User: The target is a helix-turn-helix domain containing protein from an unclassified Paenibacillus.

Target sequence: MLERLKIYIACEDVNMIWDERDVLAFDSMWNEGLSIEDIAKSFDRDADEIALLIMDRARRGLIKNRPNGVFGRRMPA

Starting antibody Fv, numbered sequentially along each chain: VH: QVQLEQSGAEVKKPGSSVKVSCKASGPNSTSRYVSWVRQAPGQGLEWMGRIDRNNGIANYAQKFQGRVTFTADKSTATSYMELRSLKSEDTAVYYCARGQILEGSNAMDVWGLGTTVTVSS VL: DIVMTQSPLSLPVIPGEPASISCRSSQSLISILGRNKLDWYLQKPGQSPQLLIYLASNRASGVPDRFSGSGSGTDFTLTISRVEAEDVGVYYCLQSLSTIRLTFGGGTKLEIK

Computed backbone of the complex, before any changes:
């Protein structure tokens, strides 16, 4: 019937699961200005997973923009 | 420096299960991820999955979903891979590998020597 | 799953000559941070695999500079500028764009002619 429609689930192949304590620690590291690579190393997590957490925390208003933004090291032209 | 010591070779019958251990020692032996990779005789490397040792959550390659279980014991720095309902095609060398974050990406920079599992009637 | 295809399957070379190994993915491996999530591993005869290249082009610690990685998106190349006898073994590419479902290429056997 509707099986010709394809369903796409964003980010289903990336680990989106976080310990709540780690999320609070992440907020602090972000506010202190740590680079995404330093945050990734601290949690021993892929930087793509940190980037997704940044987007979620920012959309909820729990962290604010900072000078180097979500993608800090490189800004689109 | 970091070393991954795996349990000895196993000979198993079809339908049984096997549990391979992987003990980490040395500096940074408490890394978050331990990955499991197997290699059948004369074949390539096959990623089986990984476990997050901090929270016990594992991710499995689709081929192994439902047949494999990863566990970890933080107090002994030992990780385990259990493969159930063994078949002859499960005959392989099973490796554990430590994940390390390199420039924000996880790479398997330290490997165990492998554990040979032979499944035969 | 992301399918990784390597070519050639076997690569006989004369020592001192260059070699190139190809890896192609079924989808782009460029992450949202602009990185190519492609690693290279070498398994020498009778040994465990060892990391050679991470993020497409970065040499792992202790890897000689005759090894280099290049490529982007779906097409990647490992180049050995001057093959030495100790370079024999099977080379594997690995994608980690899917951080919970990694996949290896089928392998390329480098052998001395």

Expert: All structures and outcomes here come from comparing computed models of the interface, not from measurements.

User: What does the first step, heavy-chain p.Arg32His/p.Gly104Ile with light-chain p.Thr99His, do?

Expert: Arg32 forms a salt bridge with target Asp22, while Gly104 and Thr99 make backbone hydrogen bonds to target Ala47 and Asp13. Predicted binding is far weaker. The variant cannot be placed reliably, leaving the cause open.

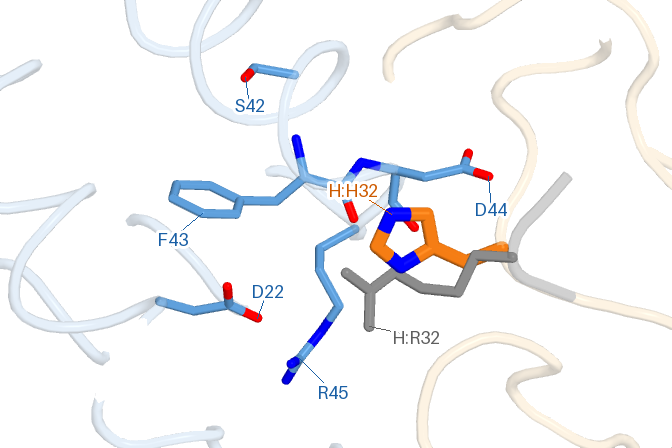
Heavy-chain p.Arg32His overlaid on the earlier pose, old side chain gray and new orange, with target Asp22 and Asp44 blue. These views use one predicted model apiece and draw its polar contacts as dashes; only those that persist from model to model count as bonds in the text.

User: And light-chain p.Ile32Leu/p.Arg35Tyr/p.Lys37Arg?

Expert: Ile32 touches target Asp48, Leu52 and Phe71; Arg35 pairs with target Glu37, and Lys37 with Asp46 and Asp48. Predicted binding is about the same, so the start remains the incumbent. The replacements bond to target Asp48, Glu37 and Asp46 respectively, perhaps offsetting the losses.

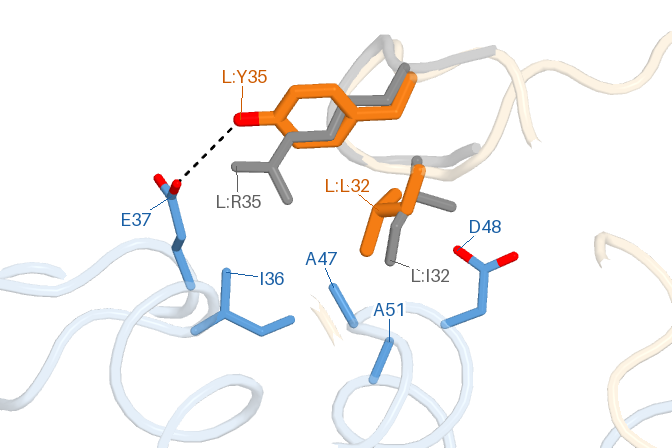
Light-chain p.Ile32Leu/p.Arg35Tyr near target Glu37 and Asp48, with the old binder overlaid on the new pose.

User: What about heavy-chain p.Asn54Tyr with light-chain p.Leu97Phe/p.Ser98Gly?

Expert: Asn54 has no steady contact, Leu97 grazes target Val14 and Asp48, and Ser98 hydrogen-bonds to target Asp13. Stronger predicted binding makes this the incumbent. Gly98 loses that bond, but light-chain Ile100 gains contact with target Val14, so the loop may fit better.

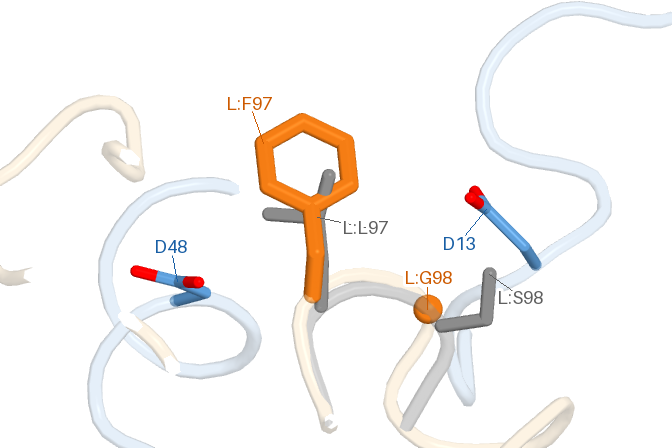
Light-chain p.Leu97Phe/p.Ser98Gly near target Asp13 and Asp48.

User: And heavy-chain p.Asn55Leu?

Expert: Asn55 only brushes target Ile17. Predicted binding is stronger, and the mutation is kept. Leucine rests against Ile17, probably a better hydrophobic match, and heavy-chain Tyr54 gains a hydrogen bond to target Asp22.

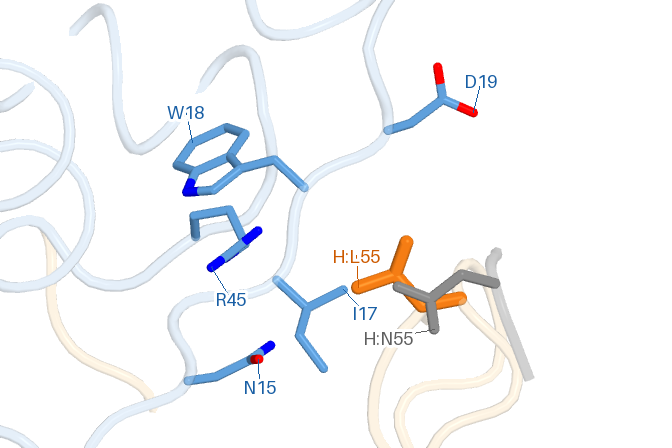
Heavy-chain p.Asn55Leu beside target Ile17.

User: How does heavy-chain p.Tyr33Phe/p.Leu55Phe/p.Gly104Ser fare?

Expert: The old residues contact target Asp44, Ile17 and Ala47 respectively. Predicted binding becomes much weaker. No dependable pose emerges to show which mutation matters.

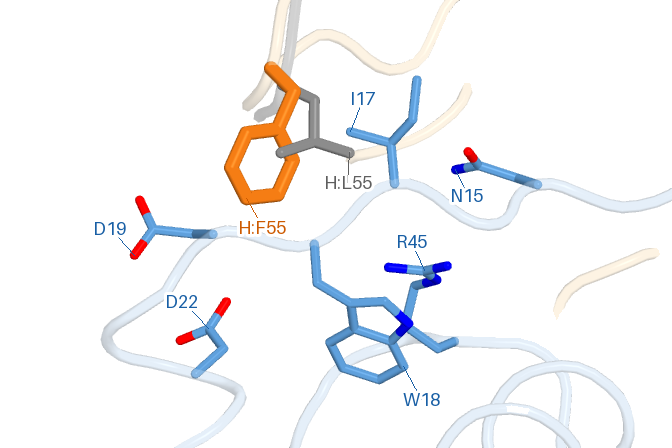
Heavy-chain p.Leu55Phe overlaid on the earlier pose near target Ile17.

User: And heavy-chain p.Leu55Asn with light-chain p.Ile32Leu/p.Arg101Pro?

Expert: Leu55 and Ile32 touch target Ile17 and Ala51, and Arg101 pairs with target Glu12. The result is far weaker predicted binding. The pose is uncertain, but undoing the helpful leucine and removing a positive charge may both hurt.

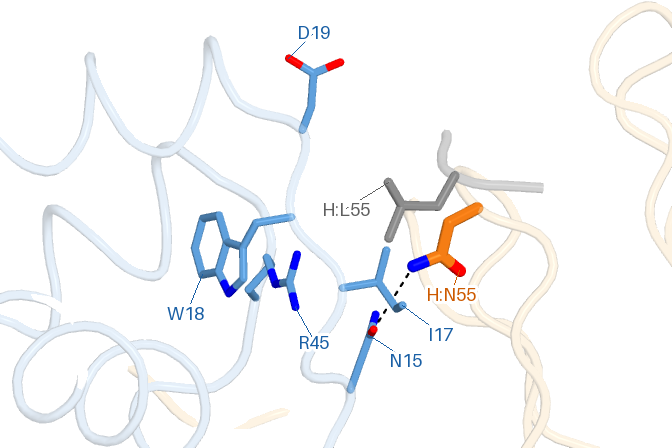
Heavy-chain p.Leu55Asn near target Ile17.

User: What of heavy-chain p.Arg50Asn/p.Ile57Gln with light-chain p.Thr99Arg/p.Ile100Met?

Expert: Arg50 grazes target Asn15 and Glu49, Ile57 touches target Ile17, and Thr99 and Ile100 bond to target Asp13's backbone. Predicted binding is much weaker. Arg99 gains a salt bridge to target Glu49, but both backbone bonds and Ile57's packing disappear, probably outweighing it.

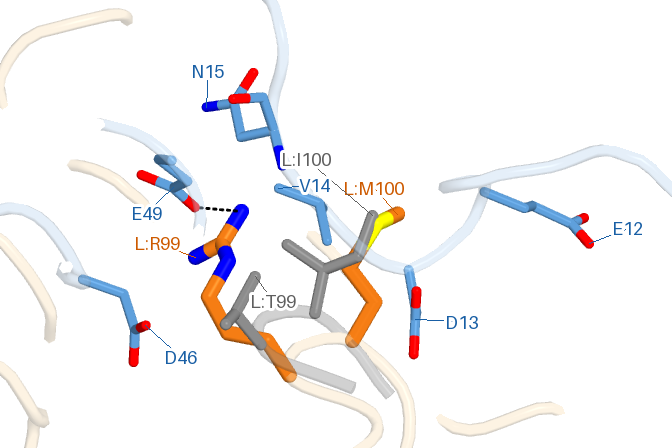
Light-chain p.Thr99Arg/p.Ile100Met near target Asp13 and Glu49.

User: And heavy-chain p.Ile57Arg/p.Ser105Glu with light-chain p.Leu33Ile?

Expert: Ile57 touches target Ile17, Ser105 brushes target Asp46, and Leu33 lies against target Ile36, Ala47 and Ala51. This step gives weaker predicted binding. Arg57 still reaches Ile17, but Ile33 loses Ala51, and Glu105 sits near Asp46, which likely repels it.

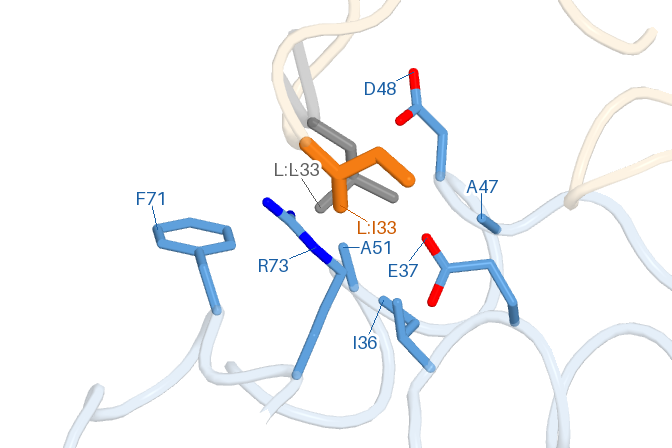
Light-chain p.Leu33Ile near target Ile36, Ala47 and Ala51.

User: What does light-chain p.Ile100Tyr do?

Expert: Ile100 lies along target Asp13, Val14 and Asn15. Predicted binding is far weaker. Tyrosine keeps that packing but bonds to the target backbone at Glu12 instead of Asp13; its ring may be too bulky here.

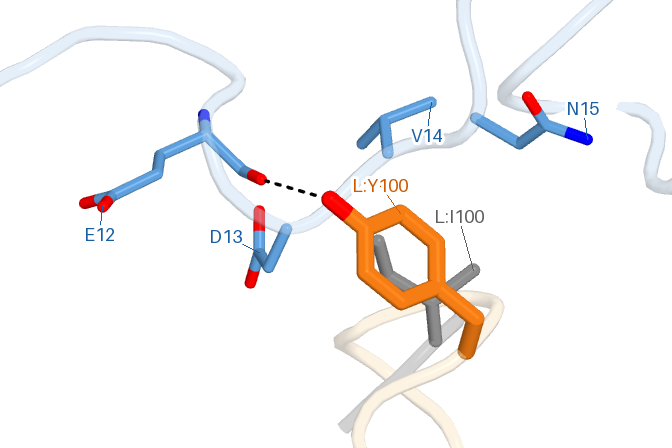
Light-chain p.Ile100Tyr along target Glu12 to Asn15.

User: And heavy-chain p.Ile101Leu/p.Asn106Leu with light-chain p.Asn58Lys?

Expert: Ile101 touches target Asp44 and Arg45, Asn106 grazes target Asp46, and Asn58 has no steady partner. Predicted binding comes out stronger, and all three carry forward. Their own contacts hardly change, but light-chain Arg35 gains a possibly helpful salt bridge to target Asp46.

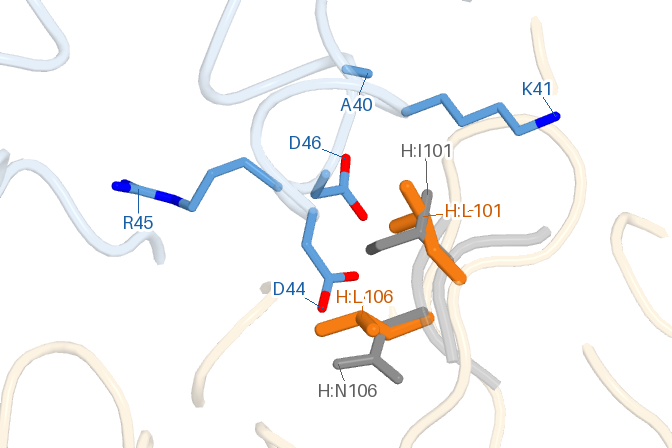
Heavy-chain p.Ile101Leu/p.Asn106Leu near target Asp44 to Asp46.

User: How about heavy-chain p.Arg32Gln with light-chain p.Phe97Leu/p.Ile100Tyr?

Expert: Arg32 bonds to target Phe43's backbone, Phe97 brushes target Asp13 and Val14, and Ile100 covers those two and Asn15. Predicted binding is much weaker than the incumbent's. Gln32 loses the Phe43 bond and heavy-chain Tyr33 leaves target Asp44, possibly adding to a cost from Tyr100.

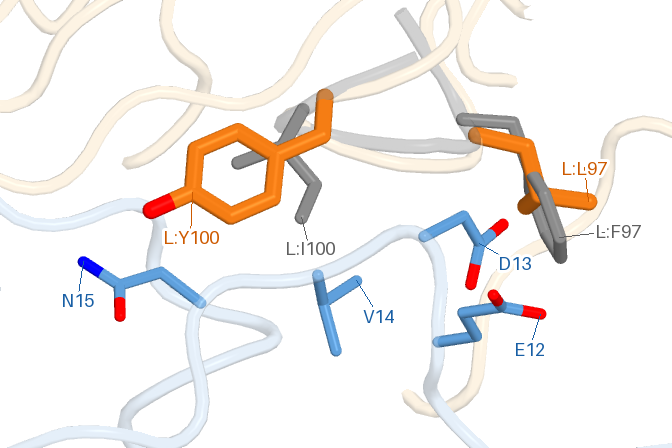
Light-chain p.Phe97Leu/p.Ile100Tyr near target Asp13 and Val14.

User: And light-chain p.Ile100Tyr alone, on this incumbent?

Expert: Ile100 still spans target Asp13 to Asn15. Again predicted binding is weaker. Tyrosine keeps the Asp13 backbone bond this time, but light-chain Arg35 loses its salt bridges to target Asp46 and Asp48, suggesting that accommodating the ring disturbs other contacts.

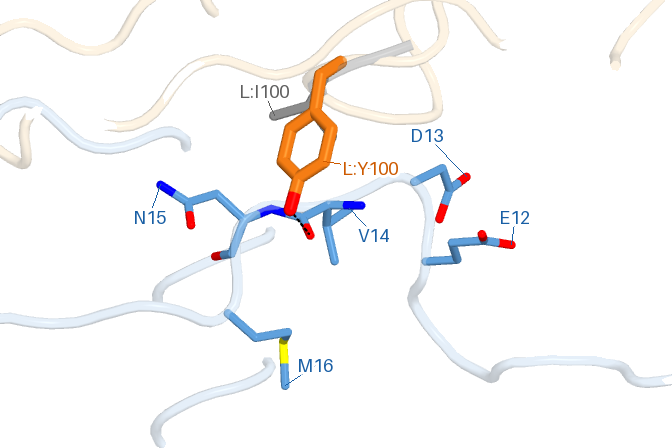
Light-chain p.Ile100Tyr along target Glu12 to Met16.

User: What about heavy-chain p.Tyr33Gly with light-chain p.Thr99Tyr/p.Ile100Lys?

Expert: Tyr33 rests on target Asp44, Thr99 hydrogen-bonds to target Glu49, and Ile100 covers target Asp13 to Asn15. Far weaker predicted binding follows. Gly33 keeps only a backbone bond, Tyr99 loses Glu49, and Lys100 makes no lasting contact; each loss may contribute.

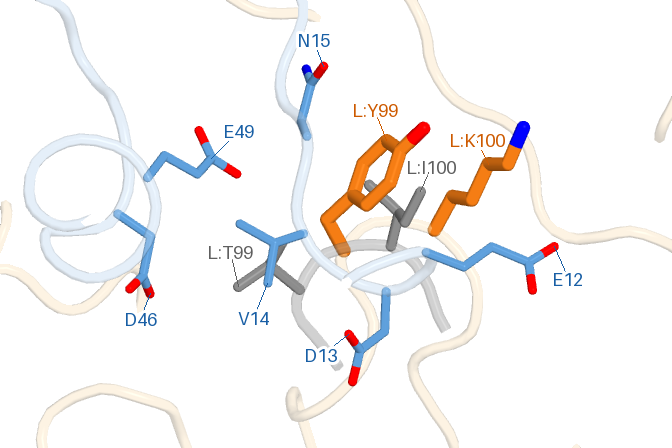
Light-chain p.Thr99Tyr/p.Ile100Lys near target Asp13 and Glu49.

User: And heavy-chain p.Tyr33Gly/p.Leu101Phe with light-chain p.Arg101Met?

Expert: Tyr33 and Leu101 touch target Asp44, and Arg101 pairs with target Glu12. Predicted binding is much weaker. Phe101 shifts to target Ala40 and Lys41, and Met101 touches Glu12 without a charge. Lost Asp44 packing and the missing salt bridge are plausible causes.

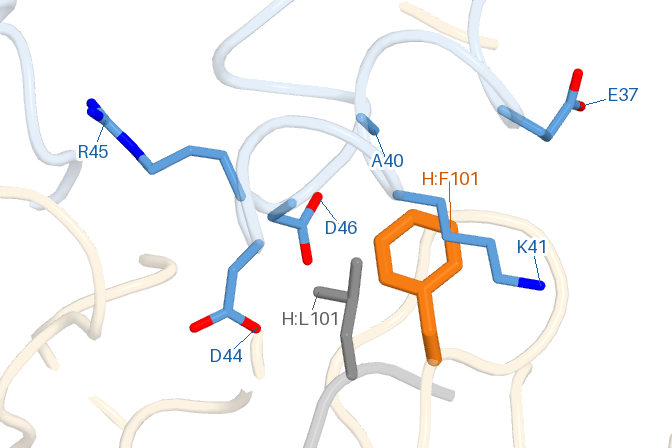
Heavy-chain p.Leu101Phe near target Ala40, Lys41 and Asp44.

User: How does light-chain p.Arg35Tyr/p.Phe97Tyr/p.Thr99Glu fare?

Expert: Arg35 pairs with target Asp46 and Asp48, Phe97 grazes target Asp13, and Thr99 bonds to target Asp13 and Glu49. Predicted binding turns far weaker. There is no trustworthy pose, but removing positive charge and adding negative charge probably suits this acidic surface poorly.

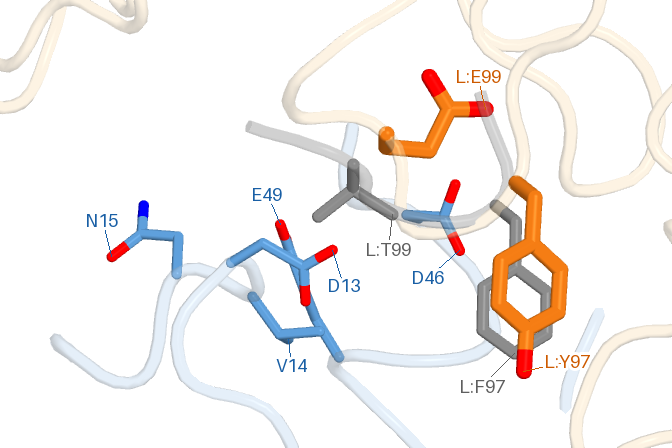
Light-chain p.Phe97Tyr/p.Thr99Glu near target Asp13, Asp46 and Glu49.

User: And heavy-chain p.Arg32Tyr/p.Arg50Asn/p.Leu55Trp with light-chain p.Arg35Met?

Expert: Arg32 contacts target Phe43 and Asp44, Arg50 nothing consistently, Leu55 target Ile17, and Arg35 target Asp46 and Asp48. Predicted binding is far weaker. Placement is unreliable, though losing three arginines may reduce attraction to the acidic site.

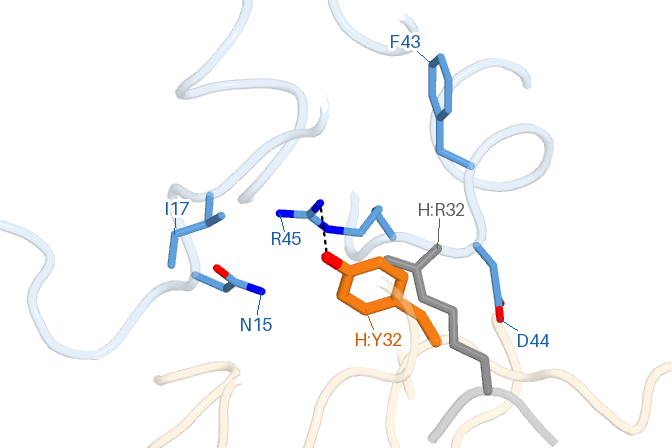
Heavy-chain p.Arg32Tyr overlaid on the earlier pose near target Phe43 and Asp44.

User: What of heavy-chain p.Leu55Phe/p.Gly104Ala/p.Ser105Ala?

Expert: Leu55 touches target Ile17, Gly104 bonds to target Ala47, and Ser105 brushes target Asp46. Much weaker predicted binding results. Phe55 additionally reaches target Trp18 and Asp19, and Ala104 keeps the backbone bond. However, heavy-chain Tyr54 loses target Asp22, perhaps displaced by its larger neighbour.

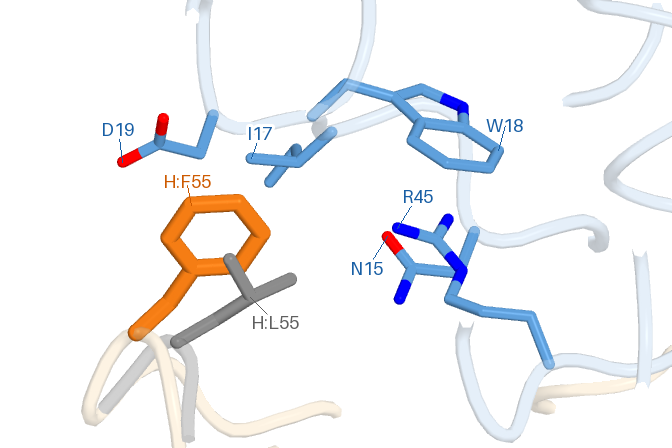
Heavy-chain p.Leu55Phe near target Ile17, Trp18 and Asp19.

User: And heavy-chain p.Asn28Gly/p.Val34Leu/p.Gly99Ile with light-chain p.Ser96Thr?

Expert: None of the old residues steadily touches the target. Predicted binding is stronger, giving a new incumbent. The replacements make no steady contacts either, while heavy-chain Leu101 trades target Arg45 for Lys41. The contacts do not explain the gain.

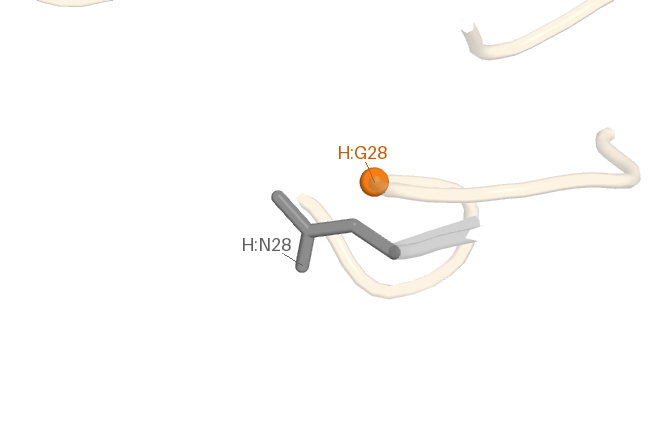
Heavy-chain p.Asn28Gly, with no target residue near enough to draw.

User: Which design is best overall?

Expert: This incumbent: VH: QVQLEQSGAEVKKPGSSVKVSCKASGPGSTSRYLSWVRQAPGQGLEWMGRIDRYLGIANYAQKFQGRVTFTADKSTATSYMELRSLKSEDTAVYYCARIQLLEGSLAMDVWGLGTTVTVSS VL: DIVMTQSPLSLPVIPGEPASISCRSSQSLISILGRNKLDWYLQKPGQSPQLLIYLASKRASGVPDRFSGSGSGTDFTLTISRVEAEDVGVYYCLQTFGTIRLTFGGGTKLEIK

It carries heavy-chain p.Asn28Gly/p.Val34Leu/p.Asn54Tyr/p.Asn55Leu/p.Gly99Ile/p.Ile101Leu/p.Asn106Leu and light-chain p.Asn58Lys/p.Ser96Thr/p.Leu97Phe/p.Ser98Gly. Its predicted binding is far stronger than the start's, and its interface is confidently modelled.

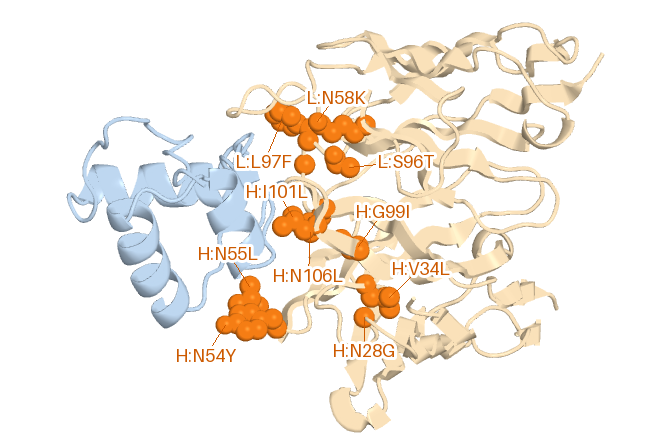
The final complex, target pale blue and binder pale orange, with changed side chains as orange spheres.

User: What does this target want from a binder?

Expert: The predictions favor positive charges and hydrogen-bond donors facing its acids. Light-chain Lys37 pairs with target Asp46 and Asp48, and light-chain Arg101 with target Glu12. Light-chain Ser31 and Thr99 bond to target Asp48 and Glu49, and heavy-chain Tyr54 to target Asp22.

They also favor aliphatic side chains on its hydrophobic spots: heavy-chain Leu55 and Ile57 on target Ile17, light-chain Leu33 on target Ile36, Ala47 and Ala51, and light-chain Ile100 around target Val14. The target backbone is held at Asp13 by light-chain Thr99 and Ile100, and at Phe43, Asp44 and Ala47 by heavy-chain Arg32, Tyr33 and Gly104.

Single mutations support only leucine over asparagine at heavy-chain 55 and isoleucine over tyrosine at light-chain 100. More tentatively, the combined steps argue against aromatics at heavy-chain 55, replacing heavy-chain Gly104 or the other backbone-binding residues, and placing acids near target Asp46 and Glu49.